# Designing a minibinder for a DUF3841 domain-containing protein

Target, a DUF3841 domain-containing protein from Clostridiaceae: MENTTLFTRQHENALIILEKEGVFRIKPEWIYRKYDDVSTHFIKKYDWLSYQSHKRVPRPSGVTYPIWCSVDEGYMLREIPGEVVIKLSIPTDQIIYFDSAKWDLILNHMYVPKNQEDEKAFYAELKARGIQNPFTLLDDSESRFHPDLVQRIRNSWERVFEIDEWTMFRVQANIWEFSLNQVLDVSK

Starting binder, 64 residues: MKEEIKELVKQLKEIRYIDDDKVRKLLKEIRKLLIEDGSSAKYRIIVIRNGDHYRVYLFESFIN

The site includes an aromatic and aliphatic patch (target Tyr35, Val38, Phe42), a helical stretch from Ser100 to Asn108, and a region around Met110, Glu119 and Phe135. The binder meets it with its second helix, two strands and adjoining loops.

All structures and effects here are computed by a predictive model, not measured. Each step is compared with the baseline, the best design so far. Substitutions are always in the binder, and because they come in groups, individual blame or credit remains an inference.

## Step 1

Summary for Asp20Leu + Val23Trp + Ile46Asp + Tyr57Arg: a large predicted setback. No reliable pose emerges. In the baseline, binder Asp20 hydrogen-bonds to the backbone of target Phe135, which leucine's side chain cannot do, and tryptophan may crowd the same phenylalanine. The other two substitutions put charges where the binder touches nonpolar target Phe42, Leu107 and Val38.

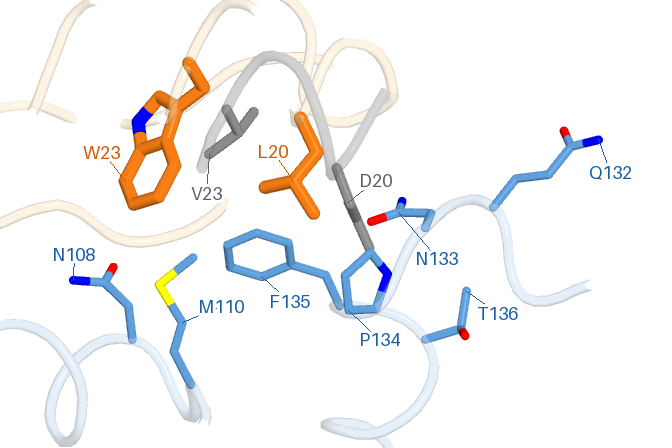
Asp20Leu and Val23Trp near target Asn133, Pro134 and Phe135, with old side chains gray, new ones orange and target residues blue. Only one of the repeated predictions is pictured each time, with dashes for its possible hydrogen bonds; the text follows the consensus of the predictions, so the two can differ.

## Step 2

When Asp19Thr + Ile35Asn + Lys42Leu + Asn64Glu is introduced, predicted binding declines sharply. The model cannot place the binder with confidence. Binder positions 19 and 64 only graze the target, so likelier causes are a polar asparagine replacing Ile35 against target Phe169, or the change beside target Leu77 at position 42.

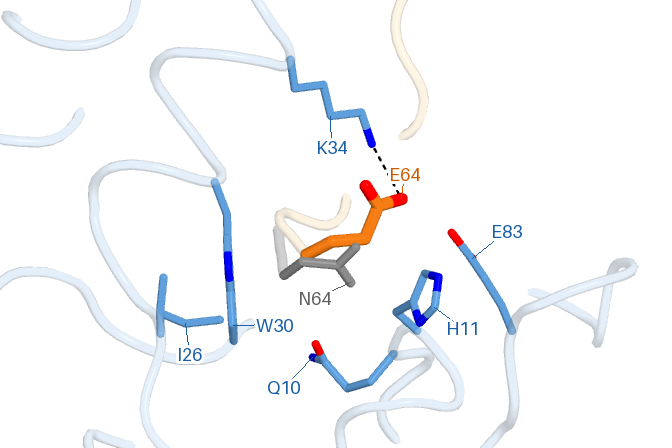
Asn64Glu near target Gln10, Ile26 and Lys34.

## Step 3

For Arg24Ile + Ile63Leu + Asn64Asp, the predicted outcome is essentially unchanged affinity. Binder position 24 trades a salt bridge to target Glu119 for added packing on Pro134 and Phe135. Position 63 leaves target Trp68, while the new Asp64 hydrogen-bonds to target Tyr46 and the Trp68 backbone. Gains and losses may cancel, and the baseline stays.

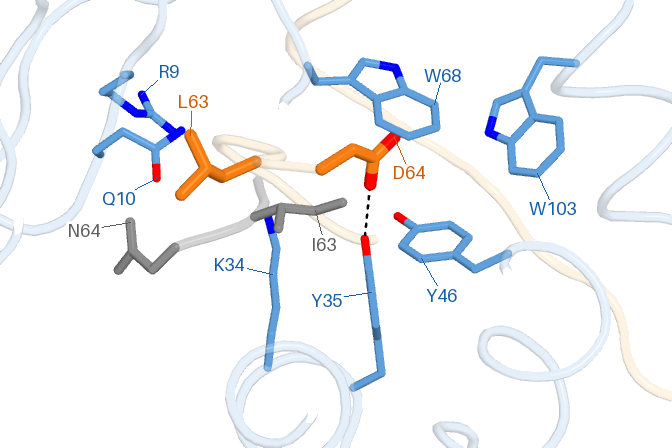
Asn64Asp and Ile63Leu near target Lys34, Tyr46 and Trp68, with the old binder laid onto the new pose.

## Step 4

With Val47Gln + Tyr57Gln + Ile63Tyr, the binder is expected to bind far less tightly. Its placement becomes uncertain. Binder Val47 bonds to target Asn108 through its backbone, so glutamine may act indirectly, by favoring the strand less. Position 57 also loses the ring that rests on target Val38.

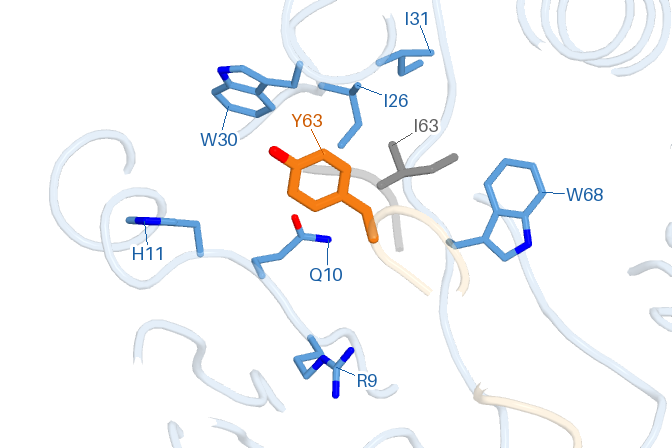
Ile63Tyr near target Gln10, Ile31 and Trp68.

## Step 5

The modelled binding verdict on Ala41Pro + Val47Glu + Phe59Asp + Ile63Val is much worse. No dependable complex results. Binder Phe59 lies on target Tyr35, Val38 and Phe42, and aspartate would bring a charge into that greasy patch. Proline also restricts the binder's loop.

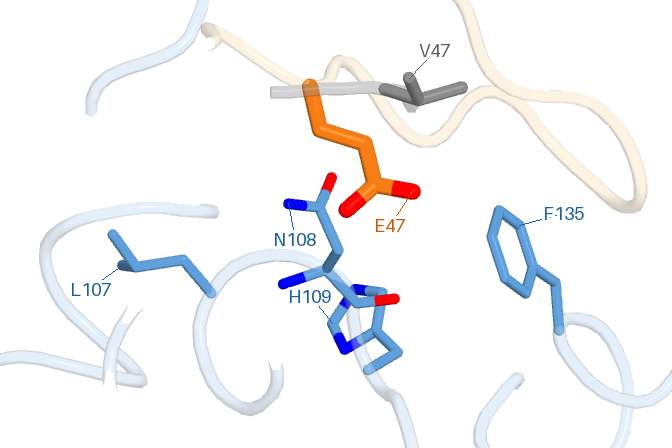
Val47Glu near target Leu107 and Asn108, with the variant laid onto the earlier design's pose.

## Step 6

Summary for Arg24Tyr + Ile46Leu + Arg49His + Tyr57Lys: a major predicted setback. The pose is unresolved, but all four original residues touch the target. Tyrosine cannot keep the salt bridge to target Glu119, histidine has less reach toward Thr136, and lysine offers Val38 no aromatic face.

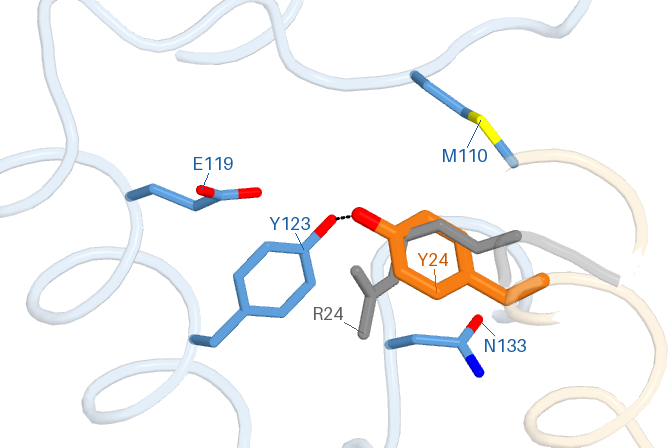
Arg24Tyr near target Met110, Glu119 and Tyr123.

## Step 7

When Asp19Ala + Ala41Ser + Phe62Tyr + Ile63Met enters the baseline, predicted binding falls steeply. The model settles on no trustworthy arrangement. Only binder Ile63, on target Trp68, has a substantial contact to lose, so the contacts do not explain a drop this large.

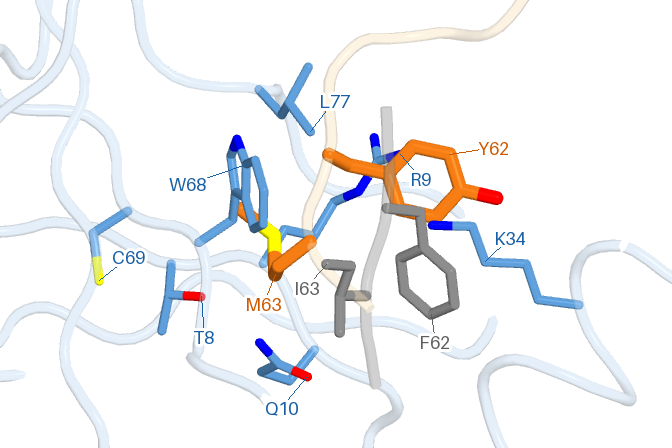
Ile63Met and Phe62Tyr near target Arg9, Lys34 and Trp68.

## Step 8

For Ile46Val + Arg55Lys + Phe62Asn, the predicted outcome is a large gain of affinity. Binder Phe62 only brushes target Lys34, whereas asparagine hydrogen-bonds to it, a plausible match for a polar neighbor. The smaller Val46 keeps target Phe42 and exchanges Leu107 for His41.

Binder position 55 gives up its salt bridge to target Asp37, which now hydrogen-bonds to binder Tyr57. Binder Arg31 also loses its bridge to target Asp104, so neither ion pair appears essential. All three substitutions are carried forward.

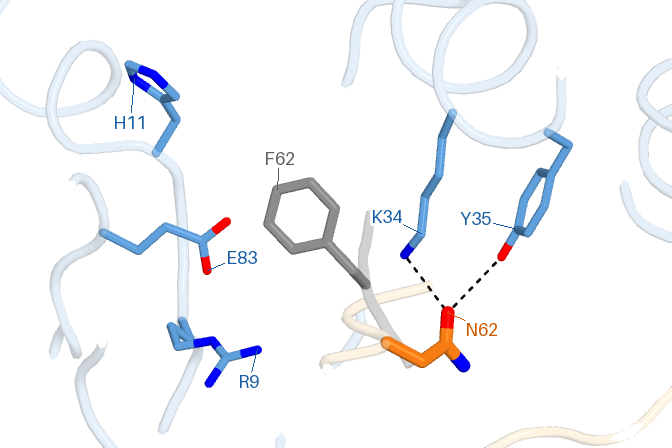
Phe62Asn near target Arg9, Lys34 and Tyr35.

## Step 9

With Asp21Ala + Lys28His + Arg31Ile + Ser61Ala, the binder is expected to bind less tightly. Histidine touches target Met110 but drops the salt bridge to Glu119, and binder Arg24 loses its bridge too, leaving that charge without either partner. Of the three target residues that binder Arg31 covers, isoleucine keeps only Asp104. Binder position 61 loses a backbone bond to target Arg9.

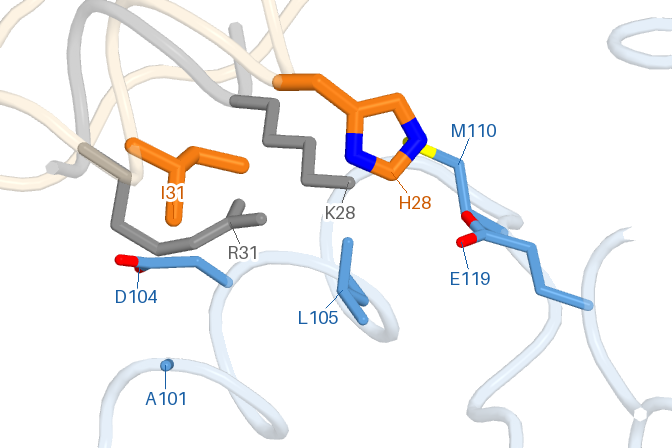
Arg31Ile and Lys28His near target Asp104, Met110 and Glu119.

## Step 10

The modelled binding verdict on Arg24Ile + Ala41Asn + Ile63Ser is worse. Yet new hydrogen bonds appear, from binder Asn41 to the backbone of target Tyr75 and Phe169, and from binder Ser63 to target Lys34. They may not repay the lost packing on target Leu77 and the lost bridge to Glu119, although step 3 tolerates Arg24Ile.

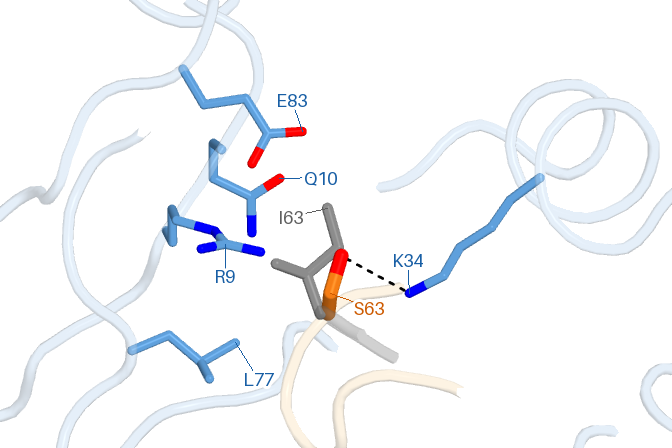
Ile63Ser near target Arg9, Lys34 and Leu77.

## Step 11

Summary for Asp20Leu + Arg24Gln + Ala41Met + Ser61Ala: a severe predicted setback. The binder shifts on the target. Binder Asp20 engages target Asn133, Pro134 and Phe135 through packing and hydrogen bonds, while leucine retains only Pro134. Binder Gln24 keeps only target Tyr123. Methionine's new packing on target Leu77 and Gln172 evidently cannot compensate.

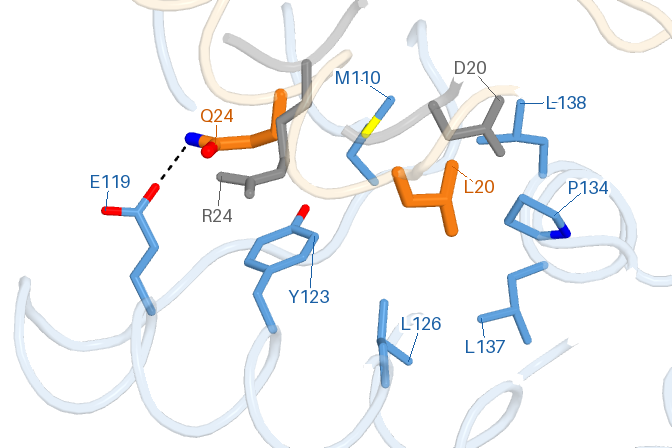
Asp20Leu and Arg24Gln near target Glu119, Tyr123 and Pro134.

## Step 12

When Asp20Glu + Ile35Pro + Ile45Glu + Arg49Glu is introduced, predicted binding deteriorates greatly. No convincing pose remains. Glutamate keeps the charge at binder position 20 but may be too long for the bond to the target Phe135 backbone. Proline could distort the binder's helix, and two more acids land on the strand that meets target Asn108 and Thr136.

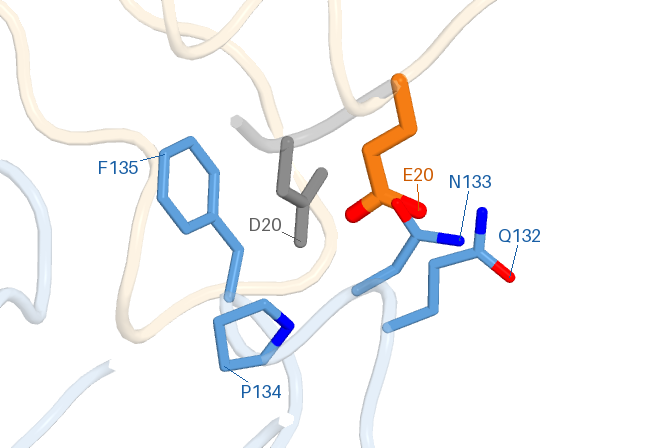
Asp20Glu near target Asn133 and Phe135, with the variant laid onto the earlier design's pose.

## Step 13

For Arg24Gln + Ser61Asp + Ile63Met, the predicted outcome is a loss of affinity. Locally the changes look attractive: binder Asp61 forms a salt bridge with target Arg9, and Met63 spreads from target Leu77 onto Trp68 and its neighbors. However, binder Gln24 cannot form an ion pair with target Glu119, and binder Ile18 and Asp20 loosen their hold on target Asn133. Those losses may dominate.

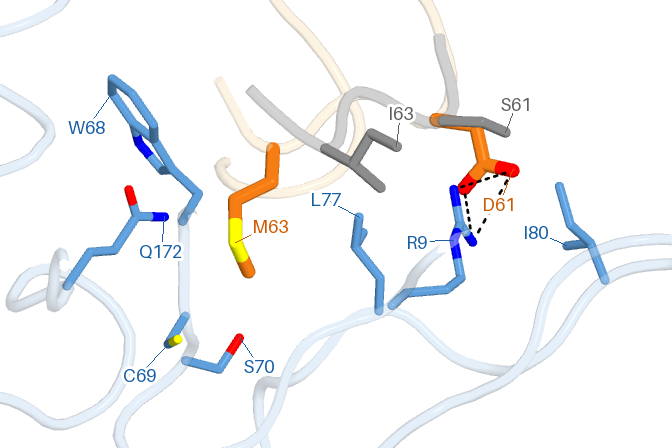
Ile63Met and Ser61Asp near target Arg9, Trp68 and Leu77.

## Step 14

With Leu27His + Arg31Tyr + Tyr54Phe + Tyr57Val, the binder is expected to bind much less tightly. The model gives no firm placement. Rings at binder positions 27 and 31 may fit poorly against the target helix bearing Asp104 and Asn108. Valine at 57 cannot hydrogen-bond to target Asp37 and offers Val38 less surface.

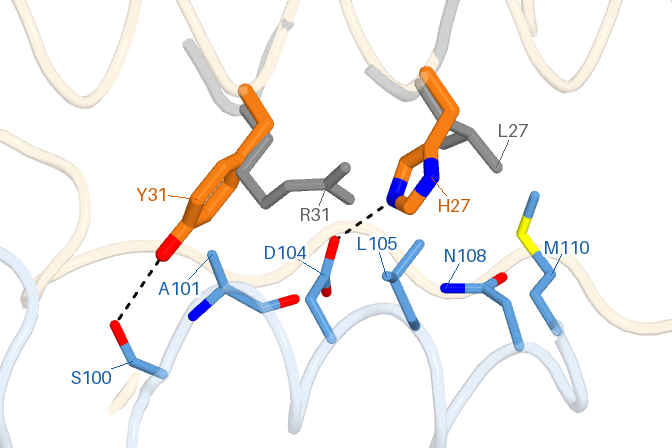
Arg31Tyr and Leu27His near target Asp104, Leu105 and Asn108.

## Step 15

The modelled binding verdict on Arg31Ile + Leu34Lys + Ser40Leu + Ala41Gly is improved. Binder Ile31 covers target Ala101, Asp104 and Leu105, while the new binder Lys34, at a previously idle position, forms a salt bridge with Asp104. Binder position 40 exchanges a hydrogen bond to the target Phe169 backbone for packing on Ser100, Ala101 and Arg170. Glycine makes little contact.

Arg31Ile also appears in the step 9 setback, so its context probably matters: here a neighbor supplies the positive charge. All four substitutions join the baseline.

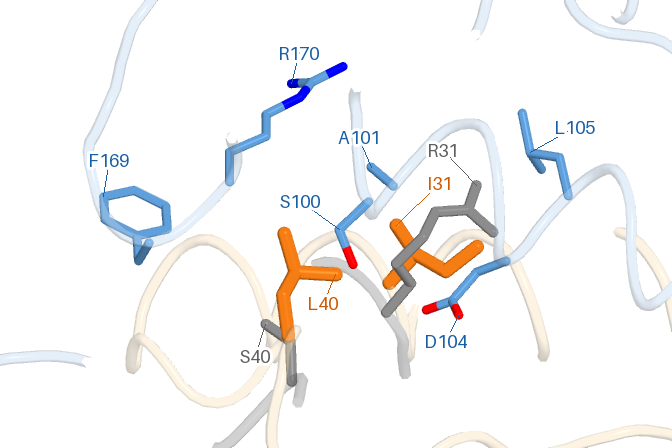
Arg31Ile and Ser40Leu near target Ser100, Ala101, Asp104 and Arg170.

## Step 16

Summary for Val23Phe + Val46Ile + Asn62Glu + Ile63Glu: a predicted setback. The larger side chains at binder positions 23 and 46 add contacts with target Asn108 and His41, respectively. Binder Glu63 hydrogen-bonds to target Tyr46, Trp68 and Trp103, but shielding a charge among rings may be costly. Binder Lys28 and Arg44 also lose packing on target Met110 and Trp103.

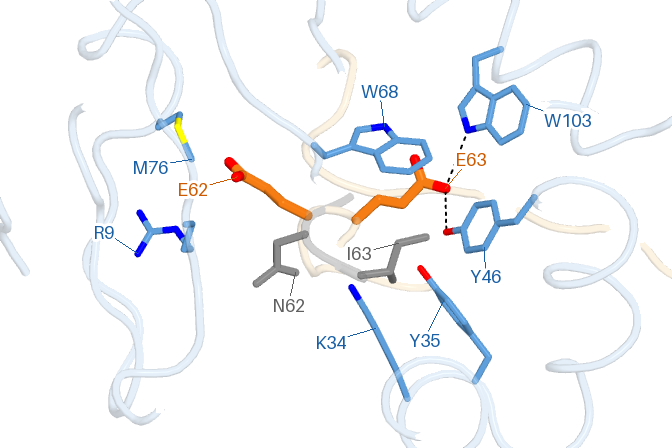
Ile63Glu and Asn62Glu near target Lys34, Tyr46, Trp68 and Trp103.

## Step 17

When Leu40Glu + Lys42Trp + Val46Tyr + Asn62Glu is introduced, predicted binding holds about steady. Binder position 40 loses its packing, and tryptophan finds no lasting partner. Possibly offsetting this, binder Tyr46 adds target Val38 and a hydrogen bond to His41, while binder Glu62 bonds to target Tyr46 and Trp103. The baseline is retained.

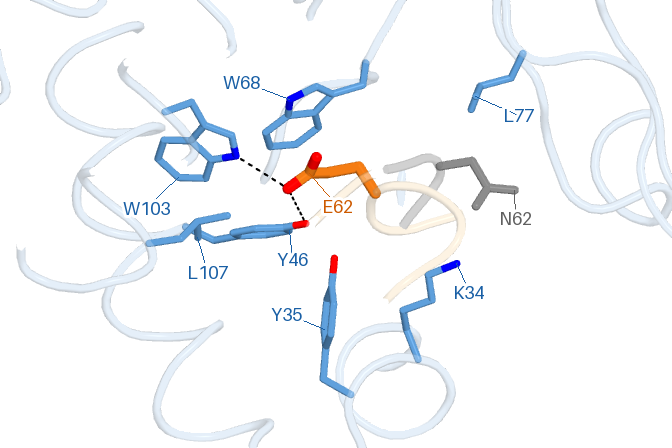
Asn62Glu near target Tyr46, Trp68 and Trp103.

## Step 18

For Lys28His + Gly38Glu + Ile45Val, the predicted outcome is lower affinity. Histidine moves to target Leu105, abandoning Met110 and the Glu119 salt bridge. Binder Glu38 touches target Phe169, but nearby Leu40 loses its packing, perhaps because the loop needs glycine's flexibility. Binder Val45 preserves the backbone bond to target Asn108, while binder Arg44 comes unfavorably close to the like-charged target Lys34.

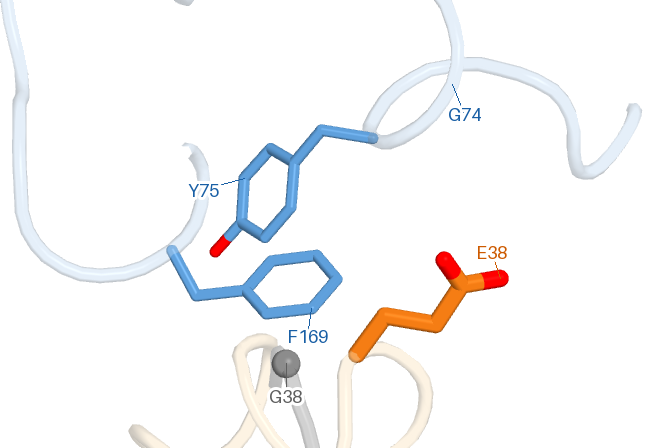
Gly38Glu near target Tyr75 and Phe169.

## The resulting design

The best design combines steps 8 and 15: Arg31Ile + Leu34Lys + Ser40Leu + Ala41Gly + Ile46Val + Arg55Lys + Phe62Asn. Its interface is modelled with confidence, and it is predicted to bind far better than the start.

Final sequence: MKEEIKELVKQLKEIRYIDDDKVRKLLKEIIKLKIEDGSLGKYRIVVIRNGDHYKVYLFESNIN

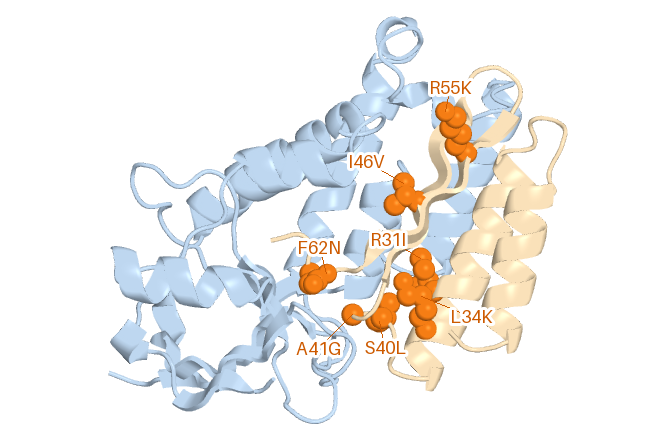
The whole final complex, with the target pale blue, the binder pale orange and side chains that differ from the start as orange spheres.

## What the target wants

On the binder's helix, the predictions favor Asp20 against target Asn133 to Phe135, and aliphatic side chains at 23, 27, 31 and 35. They favor positive charges at binder positions 28 and 34, facing target Glu119 and Asp104. Binder Arg24 is worth keeping, although isoleucine is tolerated in one combination.

On the strands, they favor β-branched residues at binder positions 45 and 47, whose backbones bond to target Asn108. Binder Val46, Ile48, Tyr57 and Phe59 cover the patch around target Val38 and Phe42, with the tyrosine also bonding to Asp37. In the binder's loops, Leu40 and a polar Asn62 belong to the favored combinations, though neither is tested alone.

The predictions argue against replacing binder Asp20 or Tyr57, since every variant doing so fares far worse. They also discourage histidine at 28, proline in the helix and acids on the nonpolar strand face. Extra contacts, particularly from the binder's tail, are not by themselves a sign of better predicted binding.